# Varying a minibinder against phenolic acid decarboxylase

The target was phenolic acid decarboxylase from Gammaproteobacteria.

Target sequence: MRFERNDLSGFLGKSFIYNYDQGWRYELHVKNATTIDYRVHSGIVGGRWVKDQTVHISRVGAAIYRVSWAEPTGTSVALTLNLEDYVVHGAIYFPRWIVDEPEKIACYQNDHLPLMEAYRDAGPIYPTHVIDSFATLIYMR

Starting binder: QSDDQKPEPSGDLHLLVQLLVQLAEQGNTEPAERWIAALRKNPDAFRRRTGERLAARVAEIKAQ

A model of the two together, with the target as the first chain:
Amino acid sequence: MRFERNDLSGFLGKSFIYNYDQGWRYELHVKNATTIDYRVHSGIVGGRWVKDQTVHISRVGAAIYRVSWAEPTGTSVALTLNLEDYVVHGAIYFPRWIVDEPEKIACYQNDHLPLMEAYRDAGPIYPTHVIDSFATLIYMR
Amino acid sequence: QSDDQKPEPSGDLHLLVQLLVQLAEQGNTEPAERWIAALRKNPDAFRRRTGERLAARVAEIKAQ
């Protein structure tokens, strides 16, 4: 089956909810071809939206879309969503400093992004920590 | 107004808590314990609450 790579109409404007087996429920809203909002639903960190994230979106199969971005801190995310088989895969790489030096990030208020970018540039980056996990797509509208 | 209504300018906390719990489940609780201590001191109530919840989850994992 052939598909037009530049036709994102099956993905844009939609919201998706997916569950990792360990109970991590995420919601993804695709605002347009370059912008998403996302959140973890309930649980340890639930409630707050991460809004207006600039992303790259690619159609890699008839019902398969990839979303990727970097956080201001240097954390990198790639999601693959298979809308036909109800599968999501997430690959997330965390710079070493984020995991090892919580006082630099956990103790700062949400509006210290320039400082986060300075810490990103300073590192250390390696070795990274990785989430590489599957989830089930449970809702699409 | 609820702290849960505030947008986050960065998603690291959302993503990182998943990693910290995964590491704890694999037997390495040290990163989570460092993060719990830092989150509990944060001036943002949402982050302090996250720290308390993470502490409860790590305690559950240790009891297994």

All structures and binding effects described here were computed, not measured.

## 1. Leu16→Arg/Arg47→Tyr/Leu54→Glu

When Leu16→Arg/Arg47→Tyr/Leu54→Glu was introduced into the starting template, the predicted verdict for binding was severe impairment. In the binder's first helix, Leu16 had rested against target Phe94 and Ile98; arginine instead reached the backbone of target Ile105. In the third helix, Tyr47 removed a positive charge near target Arg48 and met target Cys107 and Tyr108, while Glu54 lost leucine's contact with target Ile44. Replacing hydrophobic contacts with charged groups was plausibly costly, but no change was tested alone.

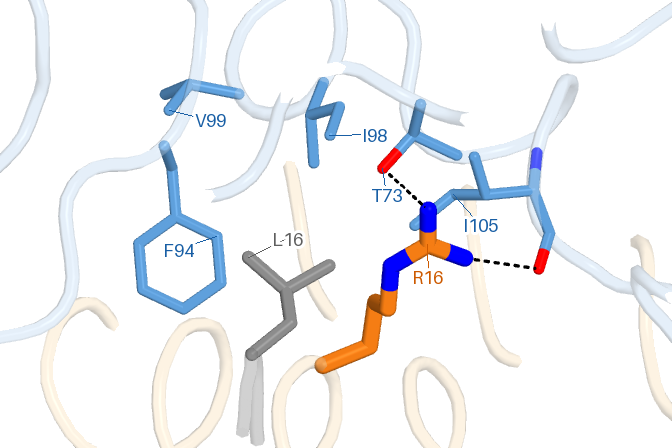
Leu16→Arg near target Phe94, Ile98 and Ile105, with the old side chain gray, the new one orange and target residues blue. The close-ups each come from a single predicted structure, whose polar contacts are dashed; the text follows the consensus of the predictions, so the two can differ.

## 2. Gln18→Arg

The predicted binding outcome for Gln18→Arg, compared with the template, was a wash. Both side chains reached from the first helix to target Tyr20, Trp24, Tyr26 and Ile131. Arginine traded a hydrogen bond to target Tyr26 for one to target Ser133, perhaps an even exchange. The template kept glutamine.

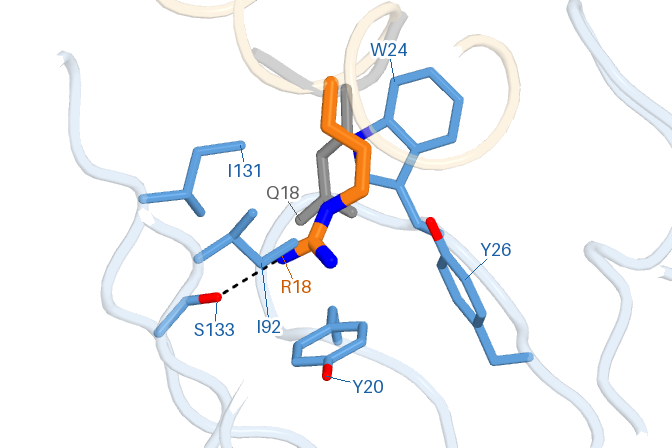
Gln18→Arg among target Tyr20, Trp24, Tyr26, Ile131 and Ser133.

## 3. Glu8→Asn

Honestly, the Glu8→Asn mutant looked no different in predicted binding. Glu8, in the binder's opening loop, had formed a salt bridge with target Arg48 and paired its backbone with target Trp49. Asparagine lost both and only grazed the surface around target Lys51 and Asn110. These bonds apparently added little overall, and the template stayed unchanged.

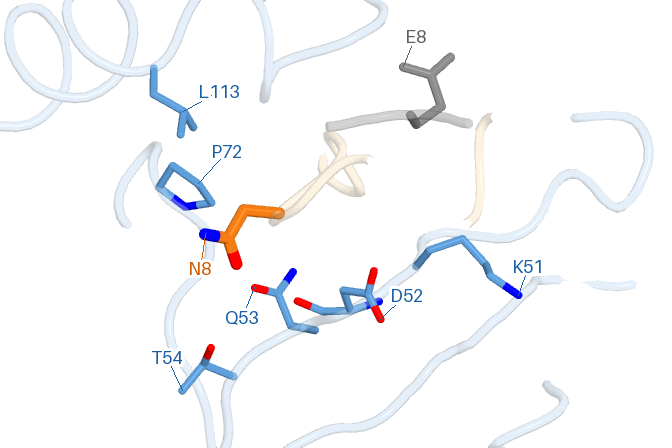
Glu8→Asn near target Lys51, Asp52 and Gln53, with the old binder overlaid on the new pose.

## 4. Leu23→Phe

With Leu23→Phe introduced, the computed verdict was no change in binding. Leucine, in the first helix, had only brushed target His129, whereas the larger ring leaned against it. Extra contact at this edge seemed to bring little, and leucine stayed.

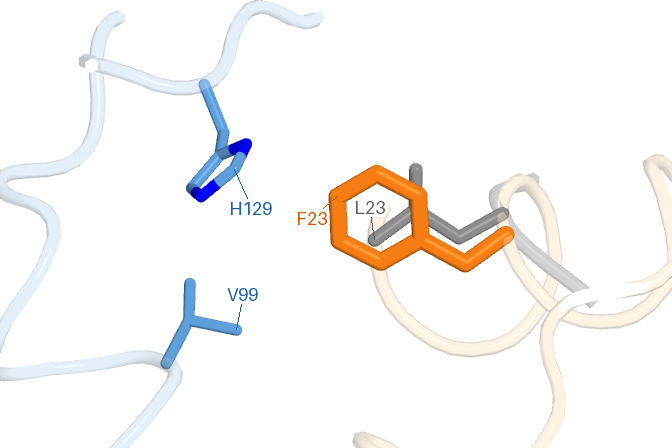
Leu23→Phe beside target Val99 and His129.

## 5. Leu19→Phe

Against the template, the predicted outcome for Leu19→Phe was a loss. Leu19, in the first helix, had nestled among target Phe94, His129 and Ile131. Phenylalanine kept those neighbors and added target Val99, so the contacts alone did not explain the decline. The rigid ring may have fitted less comfortably, and it was not retained.

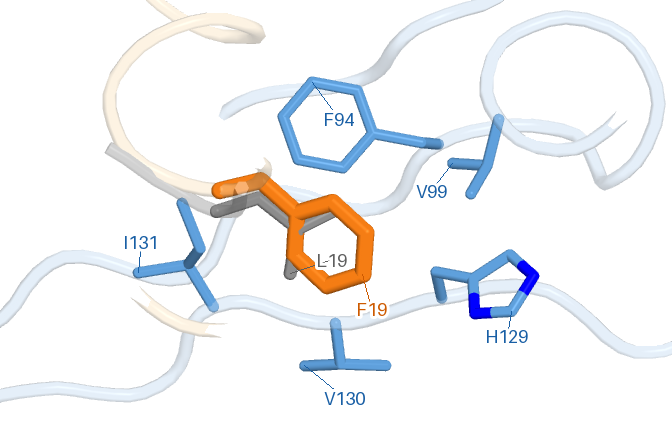
Leu19→Phe among target Phe94, Val99, His129 and Ile131.

## 6. Asp4→Gln

The Asp4→Gln mutant looked like a wash in the predictions. Aspartate, near the binder's N-terminus, had skimmed target Gly46, Gly47 and Arg48, and glutamine found no lasting partner. There was probably little to lose here, and the template kept aspartate.

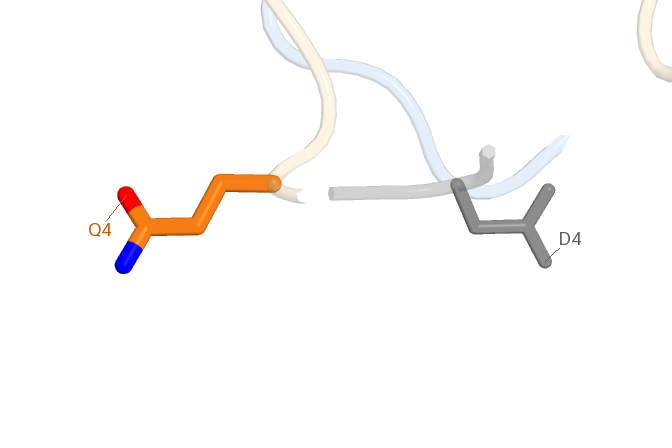
Asp4→Gln, with the old binder overlaid on the new pose and no target residue near enough to draw.

## 7. Leu19→Glu

When Leu19→Glu was introduced, predicted binding was severely impaired. Glutamate hydrogen-bonded to target His129 and still touched target Ile131, but lost leucine's contact with target Phe94. Moving a carboxylate from water into largely nonpolar surroundings is expensive, and the new bond probably could not repay that cost. Leucine remained.

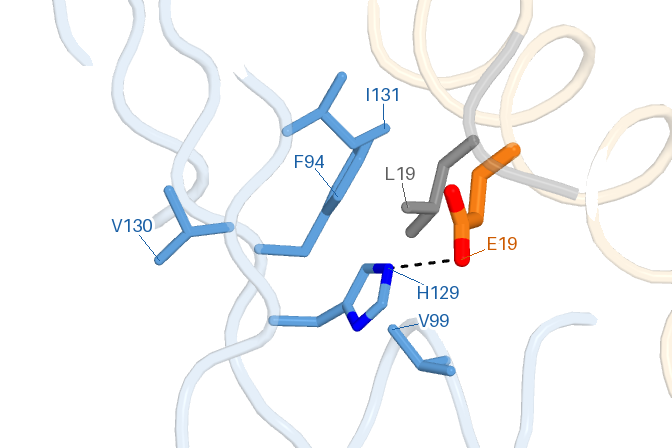
Leu19→Glu among target Phe94, His129 and Ile131.

## 8. Glu8→Ala

The computed binding outcome for Glu8→Ala was neither a gain nor a loss. Alanine gave up the salt bridge to target Arg48 but still touched it and target Val50, and preserved the backbone pairing with target Trp49. As with asparagine, the charge seemed dispensable, perhaps because exposed salt bridges compete with water. The change was not adopted.

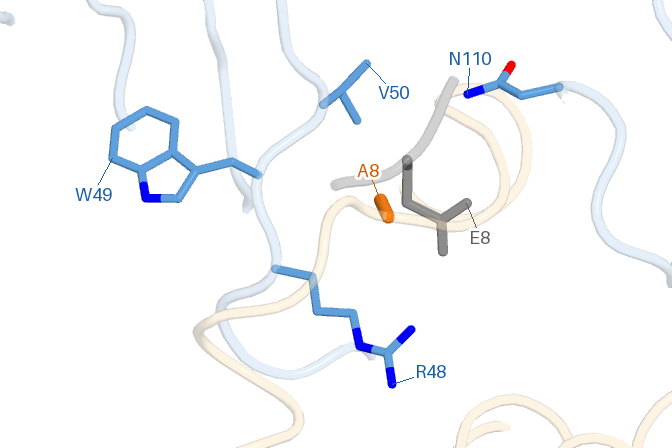
Glu8→Ala beside target Arg48, Trp49 and Val50.

## 9. Phe46→Ile

Honestly, the Phe46→Ile mutant looked level with the template in modelled binding. Phe46, in the third helix, had covered target Val45, Gly46 and Arg48; isoleucine reached only the arginine. The ring's broader coverage therefore seemed worth little by itself. The template was unchanged.

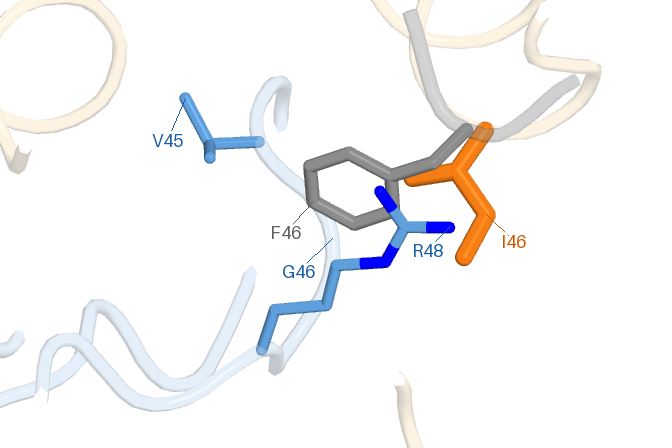
Phe46→Ile beside target Val45, Gly46 and Arg48.

## 10. Phe46→Tyr

With Phe46→Tyr introduced, the predicted verdict for binding was improvement. Tyrosine kept contact with target Gly46 and Arg48, let go of target Val45, and hydrogen-bonded to the Gly46 backbone. Glycine leaves its backbone accessible, and neither phenylalanine nor isoleucine has a side chain able to bond to it, so the hydroxyl was the likely advantage. This variant became the template.

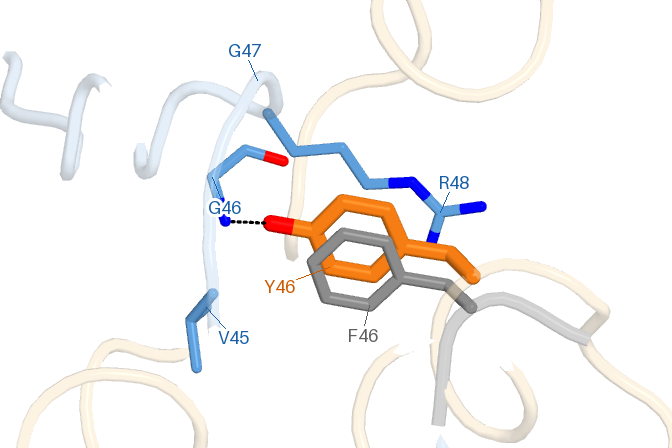
Phe46→Tyr against the target loop from Val45 to Arg48.

## 11. Val21→Leu

The predicted outcome for Val21→Leu, relative to the new template, was a wash. Both residues lay against target Trp24 from the first helix. The longer side chain found no additional partner, which may explain the tie, and valine stayed.

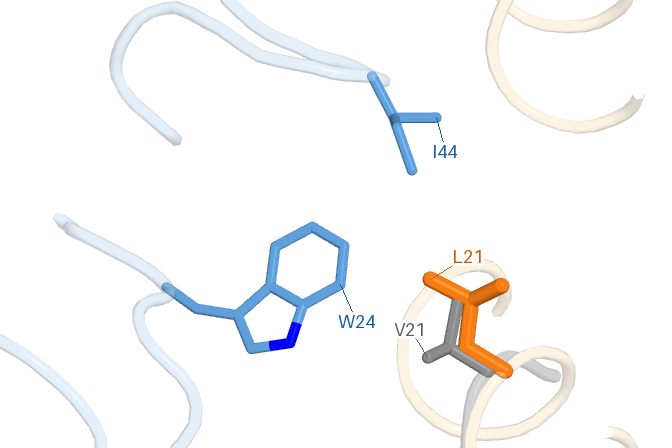
Val21→Leu near target Trp24 and Ile44.

## 12. Leu19→Gln

The Leu19→Gln mutant looked like a large step backward in predicted binding. Glutamine touched the same target residues as leucine, Phe94, His129 and Ile131, but its amide made no hydrogen bond to them. Since it was uncharged, polarity alone appeared enough to spoil this site. With phenylalanine and glutamate also faring worse, the position seemed to need a medium-sized aliphatic group. Leucine was kept.

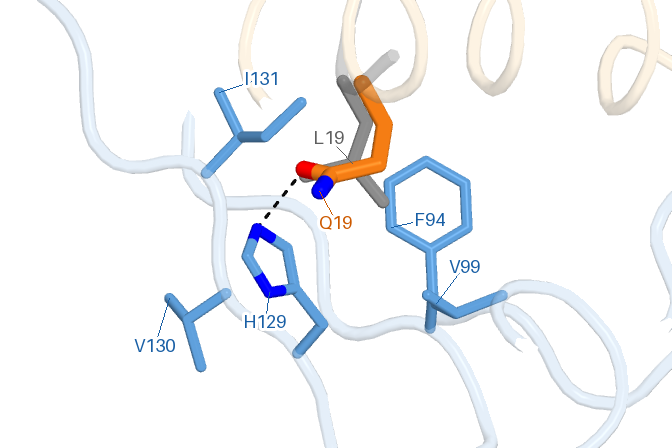
Leu19→Gln among target Phe94, His129 and Ile131.

## 13. Gln18→Phe/Val21→Lys/Glu25→Ile

When Gln18→Phe/Val21→Lys/Glu25→Ile was introduced along the first helix, the computed verdict for binding was impairment. Phe18 added contact with target Tyr20 but lost the hydrogen bond to target Tyr26. Lys21 left target Trp24 for the backbone of target Gln22, and position 25 had no persistent partner before or after. Either lost interaction could have mattered, and none of the changes was carried forward.

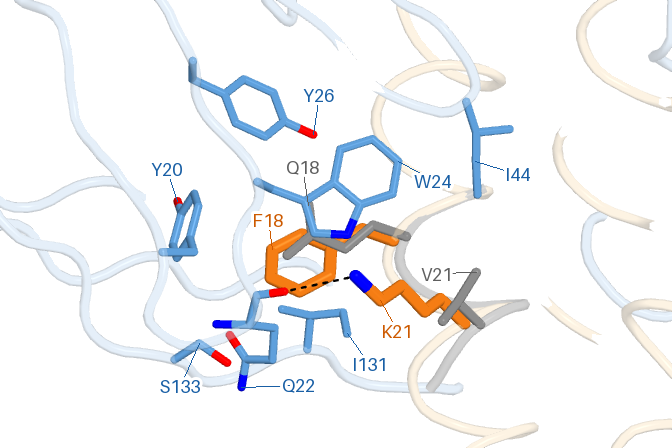
Gln18→Phe and Val21→Lys near target Tyr20, Gln22, Trp24 and Tyr26.

## 14. Pro9→Arg

The predicted binding outcome for Pro9→Arg was a gain over the template. Proline, in the opening loop, had lain against target Tyr108 and Asn110. Arginine preserved its backbone hydrogen bond to Asn110, added hydrogen bonds to target Gln53, and reached target Leu113. Binder Pro7 and Glu8 also gained backbone bonds, to target Asn110 and Lys51 respectively. A long polar side chain and a reseated loop may both have helped. This variant became the template.

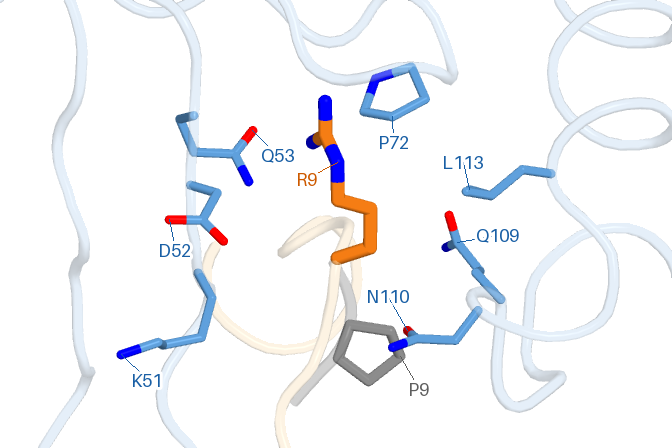
Pro9→Arg near target Gln53, Asn110 and Leu113.

## 15. Arg47→Met

Honestly, the Arg47→Met mutant looked like a step backward in the predictions. Although close to the like-charged target Arg48, binder Arg47 had by now been hydrogen-bonding to the backbone of target Ala106 and Cys107. Methionine touched both but could not supply those bonds, which apparently outweighed any repulsion. Arginine stayed.

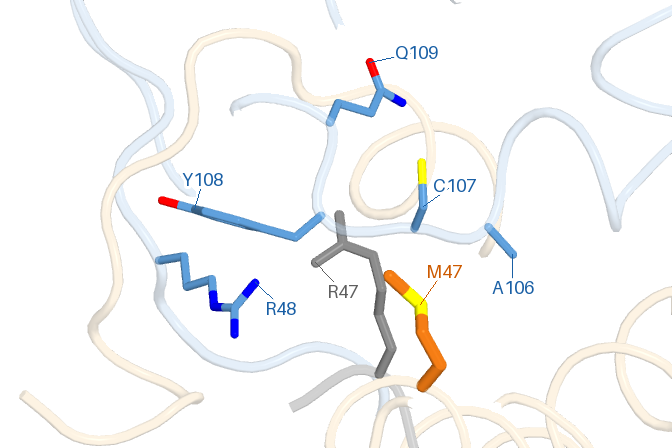
Arg47→Met near target Arg48, Ala106, Cys107 and Tyr108.

## 16. Gly11→Arg

With Gly11→Arg introduced, the verdict for predicted binding was severe impairment. Glycine, just before the first helix, had hydrogen-bonded through its backbone to target Glu71. Arginine lost that bond, though it formed others with target Tyr38, Lys51 and Gln53, and binder Lys6 and Pro7 lost contact with target Tyr108. Its bulk may have displaced the loop, or the turn may have needed glycine's flexibility. The template kept glycine.

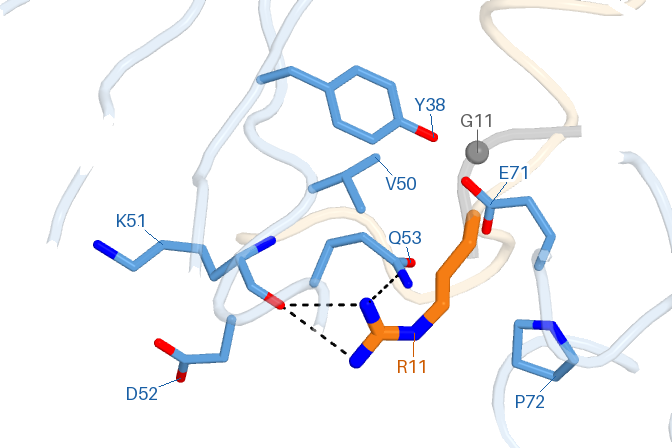
Gly11→Arg among target Tyr38, Lys51, Gln53 and Glu71.

## 17. His14→Phe/Trp35→Leu/Thr50→Ile

Against the template, the computed binding outcome for His14→Phe/Trp35→Leu/Thr50→Ile was a gain. In the first helix, Phe14 kept histidine's contacts with target Val45 and Val50 but not Val40. In the second, Leu35 retained only target Pro102, losing tryptophan's hydrogen bonds to the target backbone. In the third, Ile50 touched target Val45 but no longer Ile44. Elsewhere, binder Lys6 and Arg9 gained salt bridges to target Asp111 and Asp52 respectively. Those bridges, or more hydrophobic cover for the target's valines, may have helped, but no single change could be credited. The whole set entered the template.

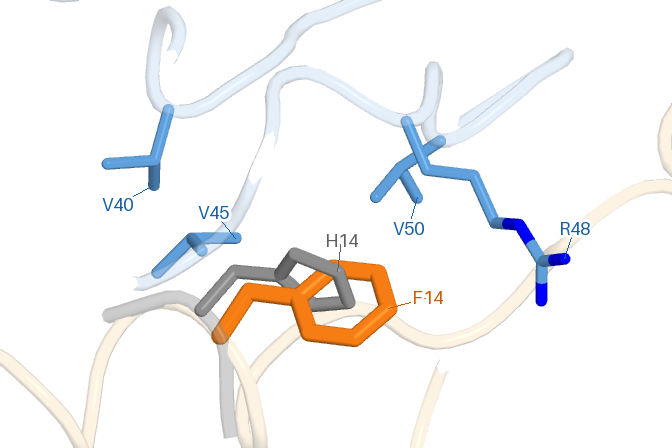
His14→Phe among target Val40, Val45, Arg48 and Val50.

## 18. Arg9→Lys/Leu13→Met/Arg34→Lys

The Arg9→Lys/Leu13→Met/Arg34→Lys mutant looked like a wash in predicted binding. Lys9 preserved the salt bridge to target Asp52. Met13, in the first helix, kept target Ile105 but lost Ala106. Lys34, in the second, kept a hydrogen bond to the backbone of target Asp100 but lost the salt bridge to target Glu103. These conservative changes seemed tolerable together, and the template stood.

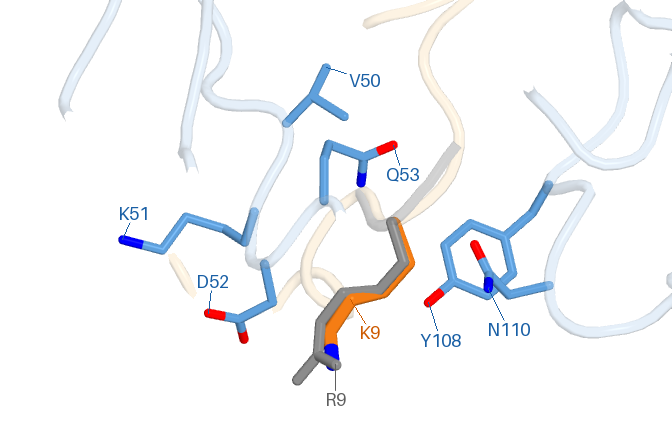
Arg9→Lys near target Lys51, Asp52, Gln53 and Asn110.

## What the predictions favor

The best design came from variant 17 and carried Pro9→Arg/His14→Phe/Trp35→Leu/Phe46→Tyr/Thr50→Ile. Its predicted binding was far better than that of the starting binder, and its interface was modelled with confidence.

Final binder: QSDDQKPERSGDLFLLVQLLVQLAEQGNTEPAERLIAALRKNPDAYRRRIGERLAARVAEIKAQ

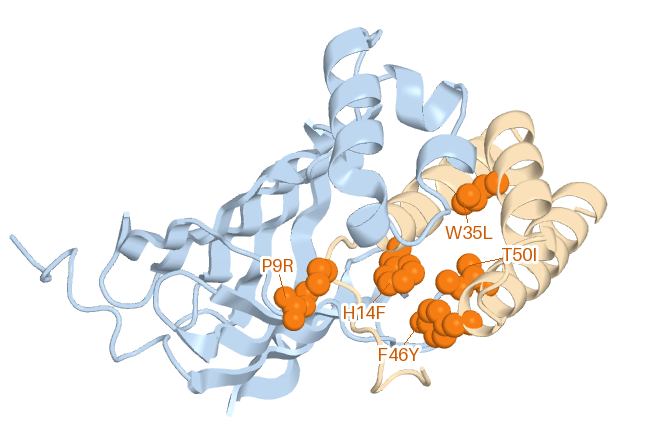
The final complex, with the target pale blue, the binder pale orange and side chains that differ from the start shown as orange spheres.

The predictions favor a largely hydrophobic first helix, with leucine at binder position 19 against target Phe94, His129 and Ile131. Binder Leu15 and Leu16 also meet target Phe94, while Phe14, Val17 and Ile50 cover target Val45, although none of these was tested alone. Binder Asp12, never varied, hydrogen-bonds to target Thr73, Thr75 and Gln109.

Around this core, the predictions favor side chains that hydrogen-bond to the target's loops: tyrosine at binder position 46 for the backbone around target Gly46, arginine at 47 for the backbone of target Ala106 and Cys107, and arginine, or probably lysine, at 9 near target Asp52 and Gln53. Binder positions 4, 8, 18, 21 and 23 tolerated the single changes tried, without benefit.

The changes to avoid, by these predictions, are polar, charged or aromatic residues at binder position 19, a bulky replacement for Gly11, and loss of hydrogen bonding at 47. Charges at binder positions 16 and 54 remain suspect, having appeared only in combination.